The binder covers a patch of HicB family protein from Comamonadaceae where several strands and their connecting loops lie beside a helix. The surface mixes acidic side chains with small residues, exposed backbone and aromatic rings.

The target sequence, which may be a single domain of the protein, is: MPAVHEAREIVVNVYYSQEARGFWAESPDLNGLAASGDTRAEVEQEARWAAETIYEYQGRGEPPNLVFRDAKISEE

The starting binder is an antibody Fv: VH: QVQLTESGPGLVAPSQSLSITCTVSGFSLTDYRVHWVRQPPGKGLEWLVVISKDGGKYYNSALKSRLSISKDNSKSQVFLKMNSLQTDDTAMYYCARFSGHDYWGQGTTLTVSS VL: DIELTQSPATLSVTPGDSVSLSCRASQSIHFFLHWYQQKSHESPRLLIKYVLQLMSGIPSRFSGSGSGTDFTLSINSVETEDFGMYFCQQDNLLFATFGGGTKLEIK

Predicted structure:
């Protein structure tokens, strides 16, 4: 089978918490990716470090590019 | 390099007030929240209070009536006050930043004794 | 308020043993659970962030698992440098909570 081993992109959903006045993130594409922070830039940097950490732990080399999307908190 | 350093009085009599200062470097208080945590000798960590980047404040509910926090962004200082000290307030007091990598001060010991 | 309950309070082990430390939250905290190590006379040190994310410089024998309310820190083949206190912490951007701690001591 022809396979493209370069992972395409990892989607990271970014949420804003009105109560905390801060951001948090998770990814449907990378199990265990989580980040939080006071600014959007901080959360994005934390998510990049988290992806690097997860890939290193799994022996997968460098993670692919992250794509950040604004998301809404569902009521549950 | 991110650093936090606590300074406080060391020894205080019961019923007095505690004032401790946390001086930070390597980051701006306009970008990060700072927490206060204490640890009585031989015991666990007890979270006290946080001040957010925009000055919002959130307190341990059991201690709220005795705690206050403030900061001076231009001096890179966070101030903790605790009133009505008793001997069971004896502890190591830390300031800390939990965003990104964790950063803790070395702590300052408060002893409350007559 | 959110409470974190750690068990056991003390683990006595021989170097080379593998251990698991438990942390349970009184309500769901999703993945916002962190693990700290504290050696005698030192400030706490972050080992694992967001349940699974091993911090840079922390040995791979440490790992975390769980979600929601039940979380575990595992140490595969304990080394002499691992003895000390372990605390779980939640941080929901409003306030933080620490568990009561588990002491890992030499048998």
């Amino acid at each position: 089978m022809p396979a493209v081993h370069e992972a395409r992109e990892i989607v990271v959903n970014v949420y804003y918490s009105q109560e905390a006045r801060g951001f948090w993130a998770e990814s449907p594409d990378l199990n265990g990716l989580a980040a939080s922070g006071d600014t959007r830039a901080e959360v994005e940097q934390e998510a990049r470090w988290a992806a690097e950490t997860i890939y290193e732990y799994q022996g997968r080399g460098e993670p692919p590019n992250l794509v950040f999307r604004d998301a809404k908190i569902s009521e549950e | 390099q991110v650093q936090l350093t606590e300074s406080g009085p060391g020894l205080v009599a019961p019923s007095q007030s505690l004032s401790i200062t946390c001086t930070v470097s390597g980051f701006s208080l306009t970008d990060y929240r700072v927490h206060w945590v204490r640890q009585p000798p031989g015991k666990g960590l007890e979270w006290l209070v946080v001040i957010s980047k925009d000055g919002g404040k959130y307190y341990n509910s059991a201690l709220k009536s005795r705690l206050s926090i403030s900061k001076d962004n231009s001096k890179s200082q966070v101030f903790l006050k605790m009133n009505s000290l008793q001997t069971d307030d004896t502890a190591m007091y830390y300031c800390a930043r939990f965003s990104g990598h964790d950063y803790w001060g070395q702590g300052t010991t408060l002893t409350v004794s007559s | 308020d959110i409470e974190l309950t750690q068990s056991p309070a003390t683990l006595s082990v021989t170097p080379g043993d593998s251990v698991s430390l438990s942390c349970r939250a009184s309500q769901s905290i999703h993945f916002f659970l962190h693990w700290y190590q504290q050696k005698s006379h030192e400030s706490p040190r972050l080992l694992i962030k967001y349940v699974l994310q091993l911090m840079s410089g922390i040995p791979s024998r440490f790992s975390g698992s769980g979600s929601g309310t039940d979380f575990t820190l595992s140490i595969n083949s304990v080394e002499t440098e691992d003895f000390g206190m372990y605390f779980c912490q939640q941080d929901n951007l409003l306030f933080a909570t620490f568990g009561g701690g588990t002491k890992l001591e030499i048998k």

Binder residues are marked HC for the heavy chain or LC for the light chain, and residues without either mark belong to the target. Numbering is sequential along each chain. All structures and outcomes here are computed rather than measured, so they may be mistaken. Each trial is compared with the parent sequence, the best design up to that point.

What happens with LC Phe32Met + LC Leu94Ala, in CDR-L1 and CDR-L3?

Prediction: The variant ranks about level with the parent sequence, which is retained. LC Met32 lies against Trp24 as the phenylalanine did, and LC Ala94 still meets Glu19 and Ala20. Nearby, HC Tyr58 gains contact with Glu19 while LC Leu93 loses Ala20. Both new side chains are nonpolar and keep the old partners, which may explain the tolerance.

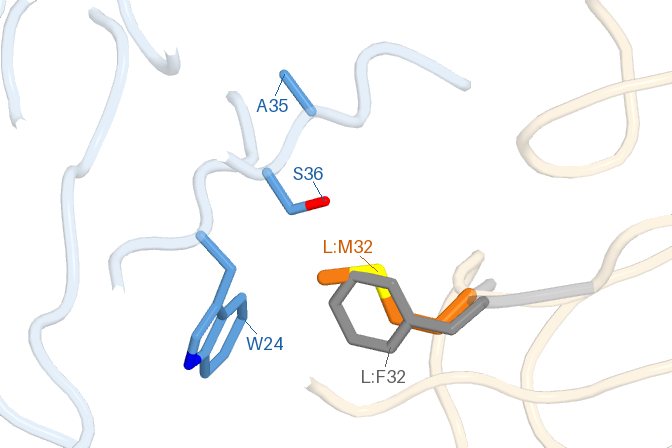
LC Phe32Met beside Trp24, Ala35 and Ser36, with the old side chain in gray, the new one in orange and target residues in blue. Each close-up shows one of several predicted models, with close polar atoms joined by dashes; the description keeps to bonds found in a majority of the models.

How does HC Arg33Asp, in CDR-H1, affect the complex?

Prediction: The modelled interface deteriorates, and the variant cannot be placed reliably on the target. HC Arg33 forms a salt bridge with Asp38 and also hydrogen bonds to it through its own backbone. Aspartate is shorter and opposite in charge, so it probably turns an attraction into a repulsion. The mutation is dropped.

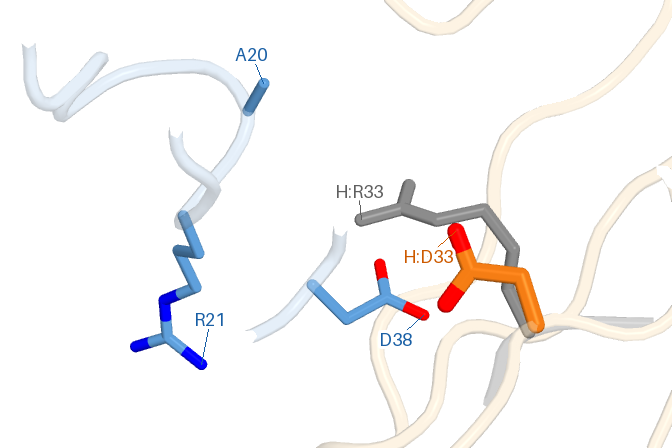
HC Arg33Asp, overlaid on the parent sequence's pose, near Ala20, Arg21 and Asp38.

What follows from HC Arg33Tyr + HC Ser99Glu, in CDR-H1 and CDR-H3?

Prediction: This is a poorer predicted binder, with an uncertain binding position, and it is set aside. Tyrosine cannot make the salt bridge to Asp38, and glutamate puts a negative charge where HC Ser99 hydrogen bonded to Glu42. Either could be responsible, although both replacements of HC Arg33 remove a positive charge facing an acid.

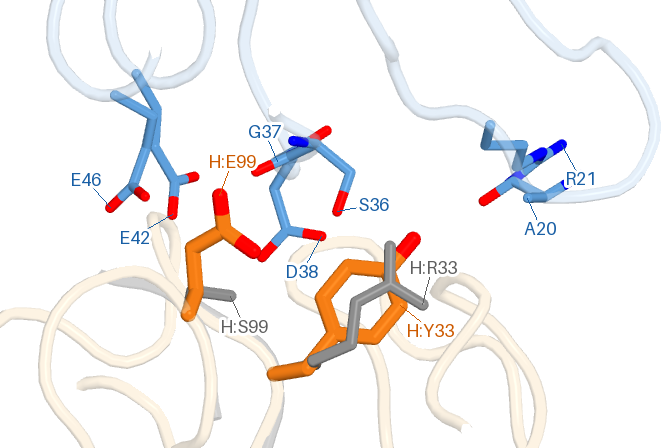
HC Arg33Tyr + HC Ser99Glu, overlaid on the parent sequence's pose, with Arg21, Asp38, Glu42 and Glu46 among the target residues drawn.

Where does HC Asp54Leu + HC Gly100Asp, in CDR-H2 and CDR-H3, leave the design?

Prediction: It ranks lower, no dependable binding geometry emerges, and the parent sequence stays. HC Asp54 rests against Arg21 and forms a salt bridge that leucine cannot provide. HC Gly100 hydrogen bonds through its backbone to Glu46, so an aspartate there may crowd and repel that acid. The two effects cannot be separated.

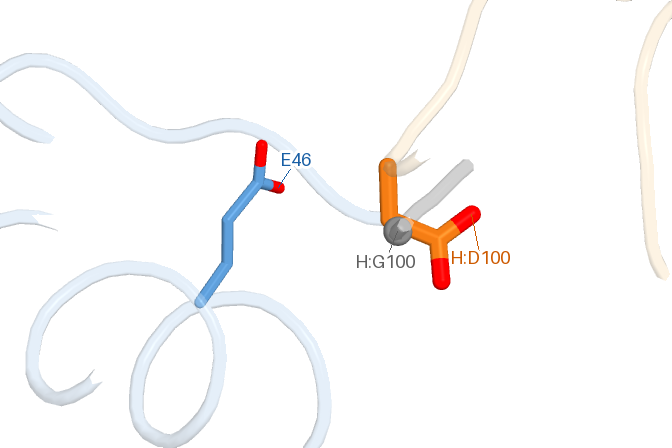
HC Gly100Asp next to Glu46.

What is the effect of LC Gln53Arg + LC Phe95Tyr, in CDR-L2 and CDR-L3?

Prediction: Predicted affinity rises, and this variant becomes the parent sequence. LC Gln53 hydrogen bonded to the backbone of Gly32 and Ala34 and touched Ala50. LC Arg53 instead forms a salt bridge with Glu46 and lies along Trp49 and Thr53, a good match for a long side chain with a charged tip.

LC residue 95 has no stable target contact in either form. Elsewhere, hydrogen bonds appear from HC Arg33 to the Arg21 backbone and from HC Ser99 to Asp38. The arginine at LC 53 offers the more obvious explanation, but neither mutation is tested alone.

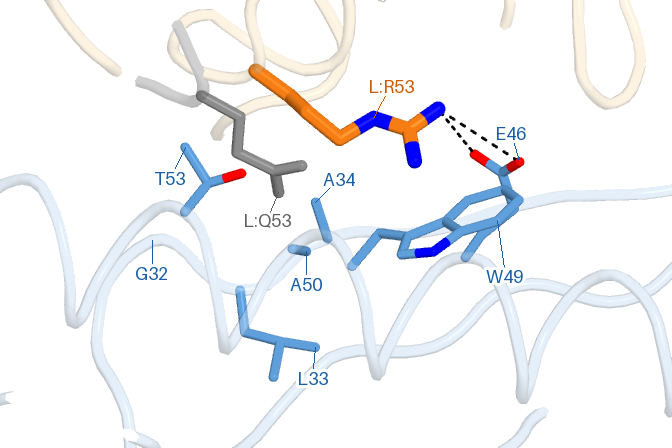
LC Gln53Arg among Gly32, Ala34, Glu46, Trp49, Ala50 and Thr53.

How does the design respond to HC Ser52Leu, in CDR-H2?

Prediction: The modelled interface improves greatly, and the mutation is carried forward. The serine touched only Arg21, whereas leucine reaches both Ala20 and Arg21. Its neighbor HC Lys53 now lies against Arg21 and hydrogen bonds to that residue's backbone, while HC Ser99 gains a bond to the Asp38 backbone. Leucine probably covers the nonpolar parts of this turn more fully and helps seat the surrounding loops.

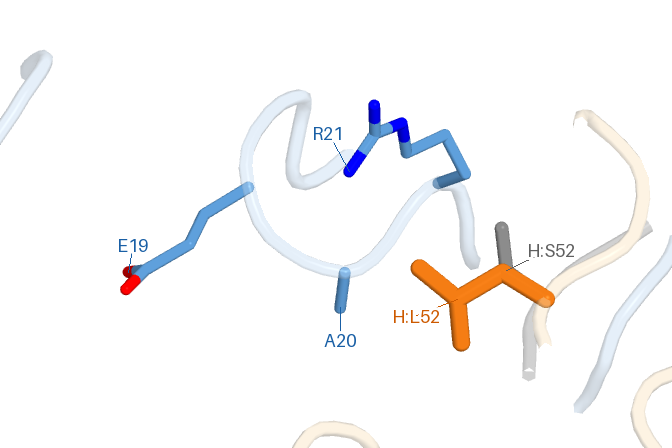
HC Ser52Leu beside Glu19, Ala20 and Arg21.

What does LC Leu52Ser, in CDR-L2, do?

Prediction: Predicted affinity falls sharply, so the leucine stays. LC Leu52 only grazes Thr53, Ile54 and Tyr57, and serine has no lasting contact. Other contacts shift as well: LC Phe31 moves from Gly32 toward Trp24 and Glu26, LC Phe32 loses Ala34, and HC Ser99 loses a hydrogen bond to Asp38. Even light nonpolar contact may help position the binder.

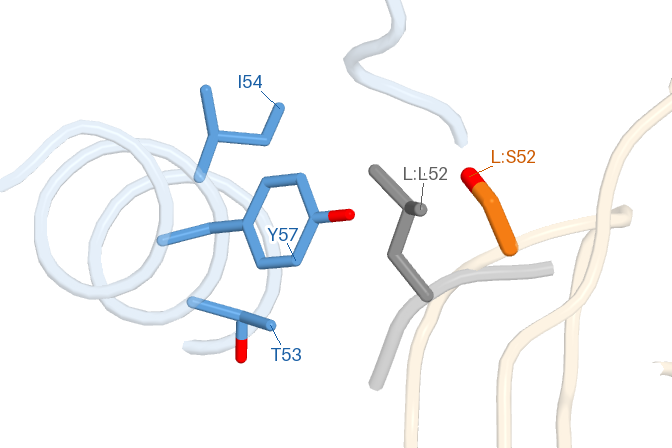
LC Leu52Ser near Thr53, Ile54 and Tyr57.

How does LC Leu52Val compare at the same position?

Prediction: It too is a much poorer predicted binder and is discarded. Valine is nonpolar but shorter, and it makes no stable contact with the helix. The same contacts of LC Phe31, LC Phe32 and HC Ser99 disappear, despite a few gains nearby. Hydrophobicity alone seems insufficient, suggesting that leucine's reach and shape matter.

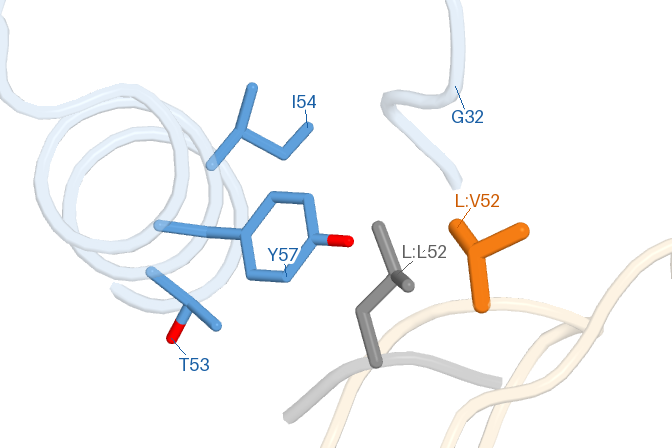
LC Leu52Val with Gly32, Thr53, Ile54 and Tyr57.

What comes of LC Leu93Thr, in CDR-L3?

Prediction: The design ranks far lower, leaving the parent sequence in place. LC Leu93 nestles against Ala20, Gly22, Trp24 and Ser36, while threonine merely brushes Ala20 and Ser36. LC Phe32 also loses Trp24, and hydrogen bonds from HC Arg33 and HC Ser99 disappear. Small target residues leave room beside the tryptophan, and a short polar side chain apparently cannot fill it.

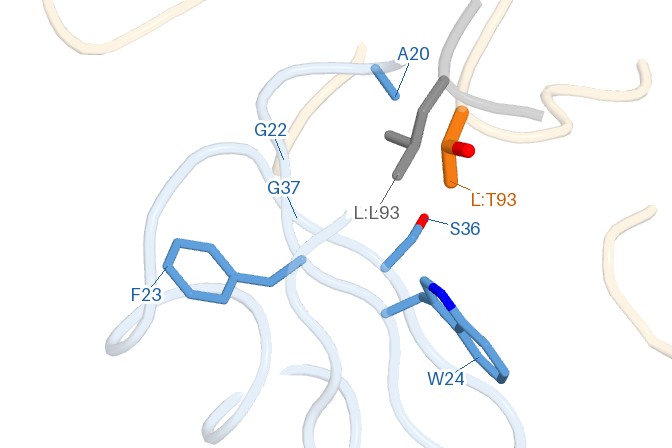
LC Leu93Thr against Ala20, Gly22, Trp24 and Ser36.

What happens with HC Ser99Ala, in CDR-H3?

Prediction: The variant is inferior by the score and is not kept. HC Ser99 hydrogen bonds to Glu42 and to both the side chain and backbone of Asp38. Alanine retains only faint contact with these residues. Since the mutation removes just a hydroxyl group, the result points to the value of a small hydrogen bond donor between the acids.

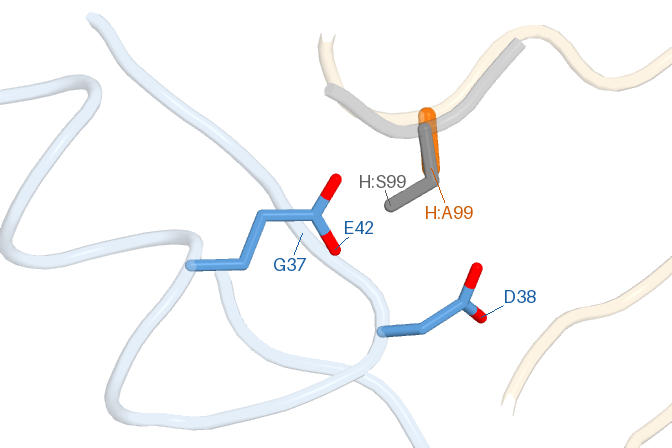
HC Ser99Ala near Gly37, Asp38 and Glu42.

How does HC Tyr32His + LC Arg53Ile, in CDR-H1 and CDR-L2, fare?

Prediction: Predicted affinity is essentially unchanged, and the parent sequence continues. HC His32 hydrogen bonds to Asp38, which the tyrosine simply leaned against. LC Ile53 gives up the salt bridge to Glu46 but keeps Trp49 and Thr53 and adds Ala50. LC Leu54 and LC Met55 also gain contacts with the helix, while LC Phe32 loses Ala34 and Ala35. Gains may offset losses, or covering the helix may matter more than the charge.

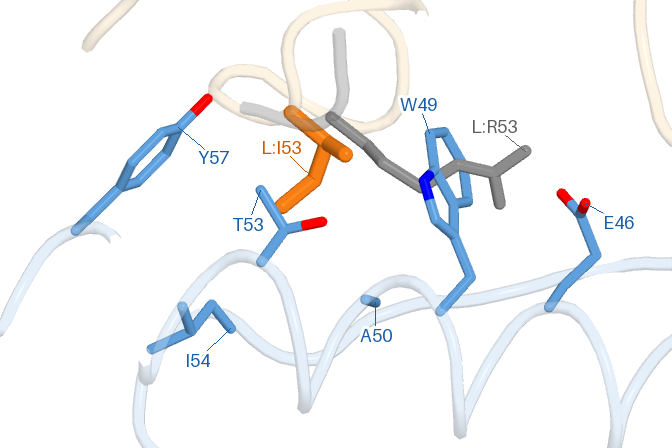
LC Arg53Ile beside Glu46, Trp49, Ala50 and Thr53.

What is the result of LC Tyr50Trp, in CDR-L2?

Prediction: The modelled interface deteriorates markedly, and the tyrosine is retained. LC Tyr50 lies against Ala34, Ala35 and Glu46 and hydrogen bonds to the backbone and side chain of Ser36. Tryptophan still touches the strand but loses those bonds and the Glu46 contact, and LC Phe32 loses Ala34 and Ala35. The larger ring probably fits less well, and it lacks the hydroxyl that suits Ser36.

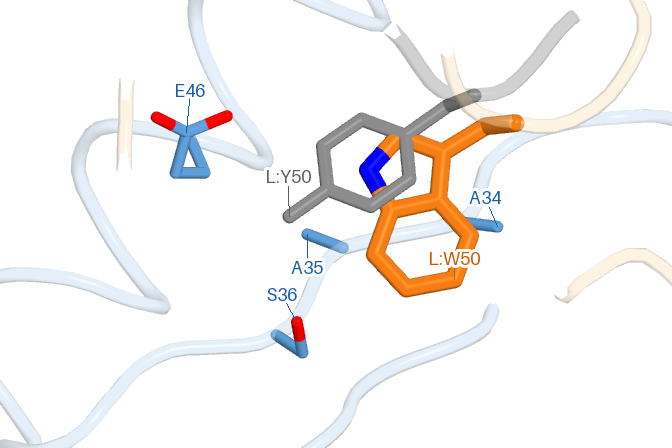
LC Tyr50Trp next to Ala34, Ala35, Ser36 and Glu46.

What does HC Asp31Ile, in CDR-H1, bring?

Prediction: This is a better predicted binder and becomes the parent sequence. Both side chains only skim Asp38 and Thr39, so direct contacts do not explain the gain. HC Tyr32 now touches and hydrogen bonds to Glu42, although HC Lys53 loses its bonds to the target backbone and HC Ser99 loses one to Asp38. Removing a negative charge near an acidic surface is a plausible cause.

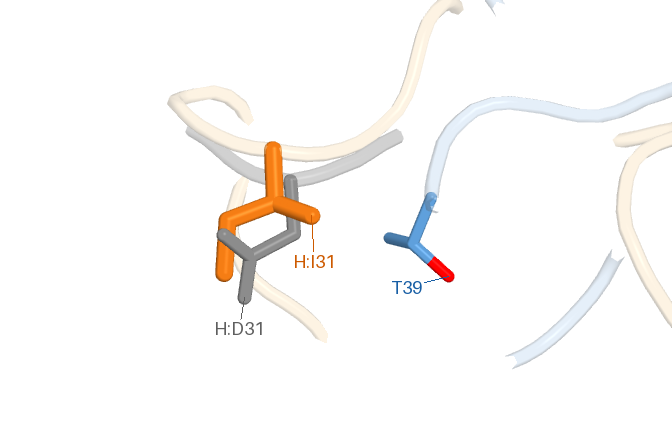
HC Asp31Ile near Thr39.

How does LC Leu52Arg, in CDR-L2, turn out?

Prediction: It ranks much lower, and the leucine remains. Arginine loses the light touch on Thr53 and Ile54 and finds no steady partner. Despite some new contacts elsewhere, HC Tyr32 loses Glu42 and HC Arg33 loses its backbone bond to Asp38. Length alone is apparently no substitute for leucine's nonpolar shape, though such sparse contacts do not fully explain why this position is so sensitive.

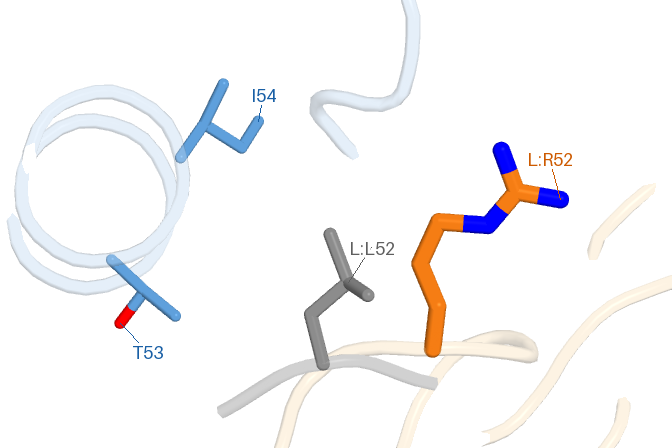
LC Leu52Arg beside Thr53 and Ile54.

What happens with LC Leu94Lys, in CDR-L3?

Prediction: The ranking hardly moves, so the mutation is not adopted. Lysine keeps the contacts with Glu19 and Ala20 and adds a salt bridge to Glu19. That bridge may be worth little because charged groups give up favorable interactions with water when they pair. The earlier variant carrying alanine here also suggests a tolerant position.

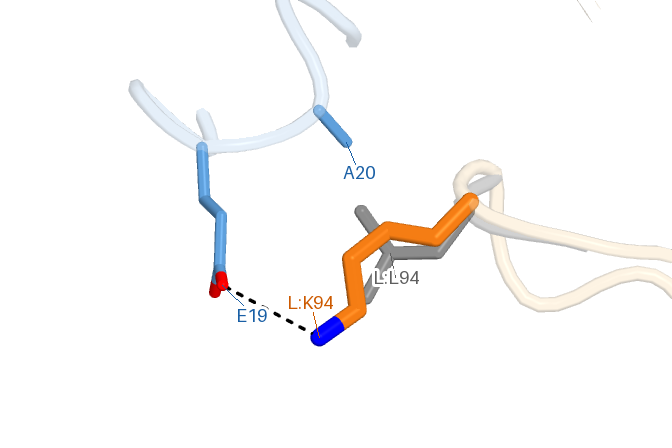
LC Leu94Lys next to Glu19 and Ala20.

The best design overall carries HC Asp31Ile + HC Ser52Leu + LC Gln53Arg + LC Phe95Tyr. It is a far better predicted binder than the start, and its interface is modelled with confidence.

Its sequence is: VH: QVQLTESGPGLVAPSQSLSITCTVSGFSLTIYRVHWVRQPPGKGLEWLVVILKDGGKYYNSALKSRLSISKDNSKSQVFLKMNSLQTDDTAMYYCARFSGHDYWGQGTTLTVSS VL: DIELTQSPATLSVTPGDSVSLSCRASQSIHFFLHWYQQKSHESPRLLIKYVLRLMSGIPSRFSGSGSGTDFTLSINSVETEDFGMYFCQQDNLLYATFGGGTKLEIK

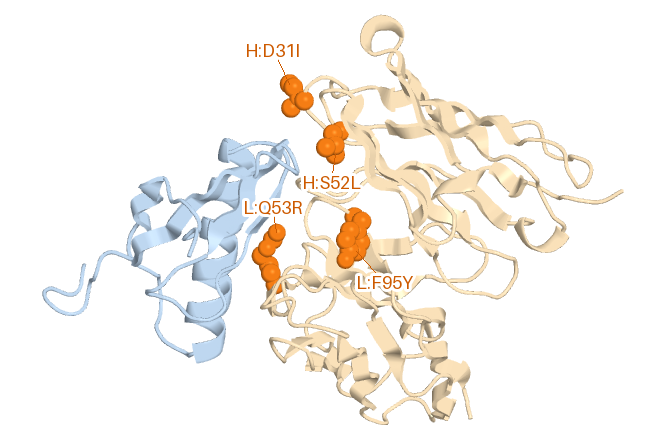
The whole final complex, with the target in pale blue, the binder in pale orange and the side chains that differ from the start as orange spheres.

The predictions favor a binder that meets this target's acids with positive charges and hydrogen bond donors. HC Arg33 pairs with Asp38, and the small hydroxyl of HC Ser99 sits between Asp38 and Glu42. In the final model, HC Tyr32 and HC Arg97 also engage Glu42, while LC Lys49 and LC Arg53 pair with Glu46. Variants that add acids at HC 33, 99 or 100 all rank lower, though some carry a second mutation, and replacing the acid at HC 31 helps. HC Asp54 is different because it faces the positive Arg21.

They also favor closely fitted nonpolar side chains: leucine at HC 52 over Ala20 and Arg21, at LC 93 beside Gly22 and Trp24, and at LC 52 near Thr53 and Ile54. LC 50 prefers tyrosine, with its ring against Ala34 and Ala35 and its hydroxyl toward Ser36. LC 53 seems to need enough bulk to cover Trp49 and Thr53, while LC 32 and LC 94 appear more forgiving. The changes to avoid are negative charge facing the acidic patch, loss of the HC Ser99 hydroxyl, smaller side chains at the favored leucines, arginine at LC 52 and tryptophan at LC 50.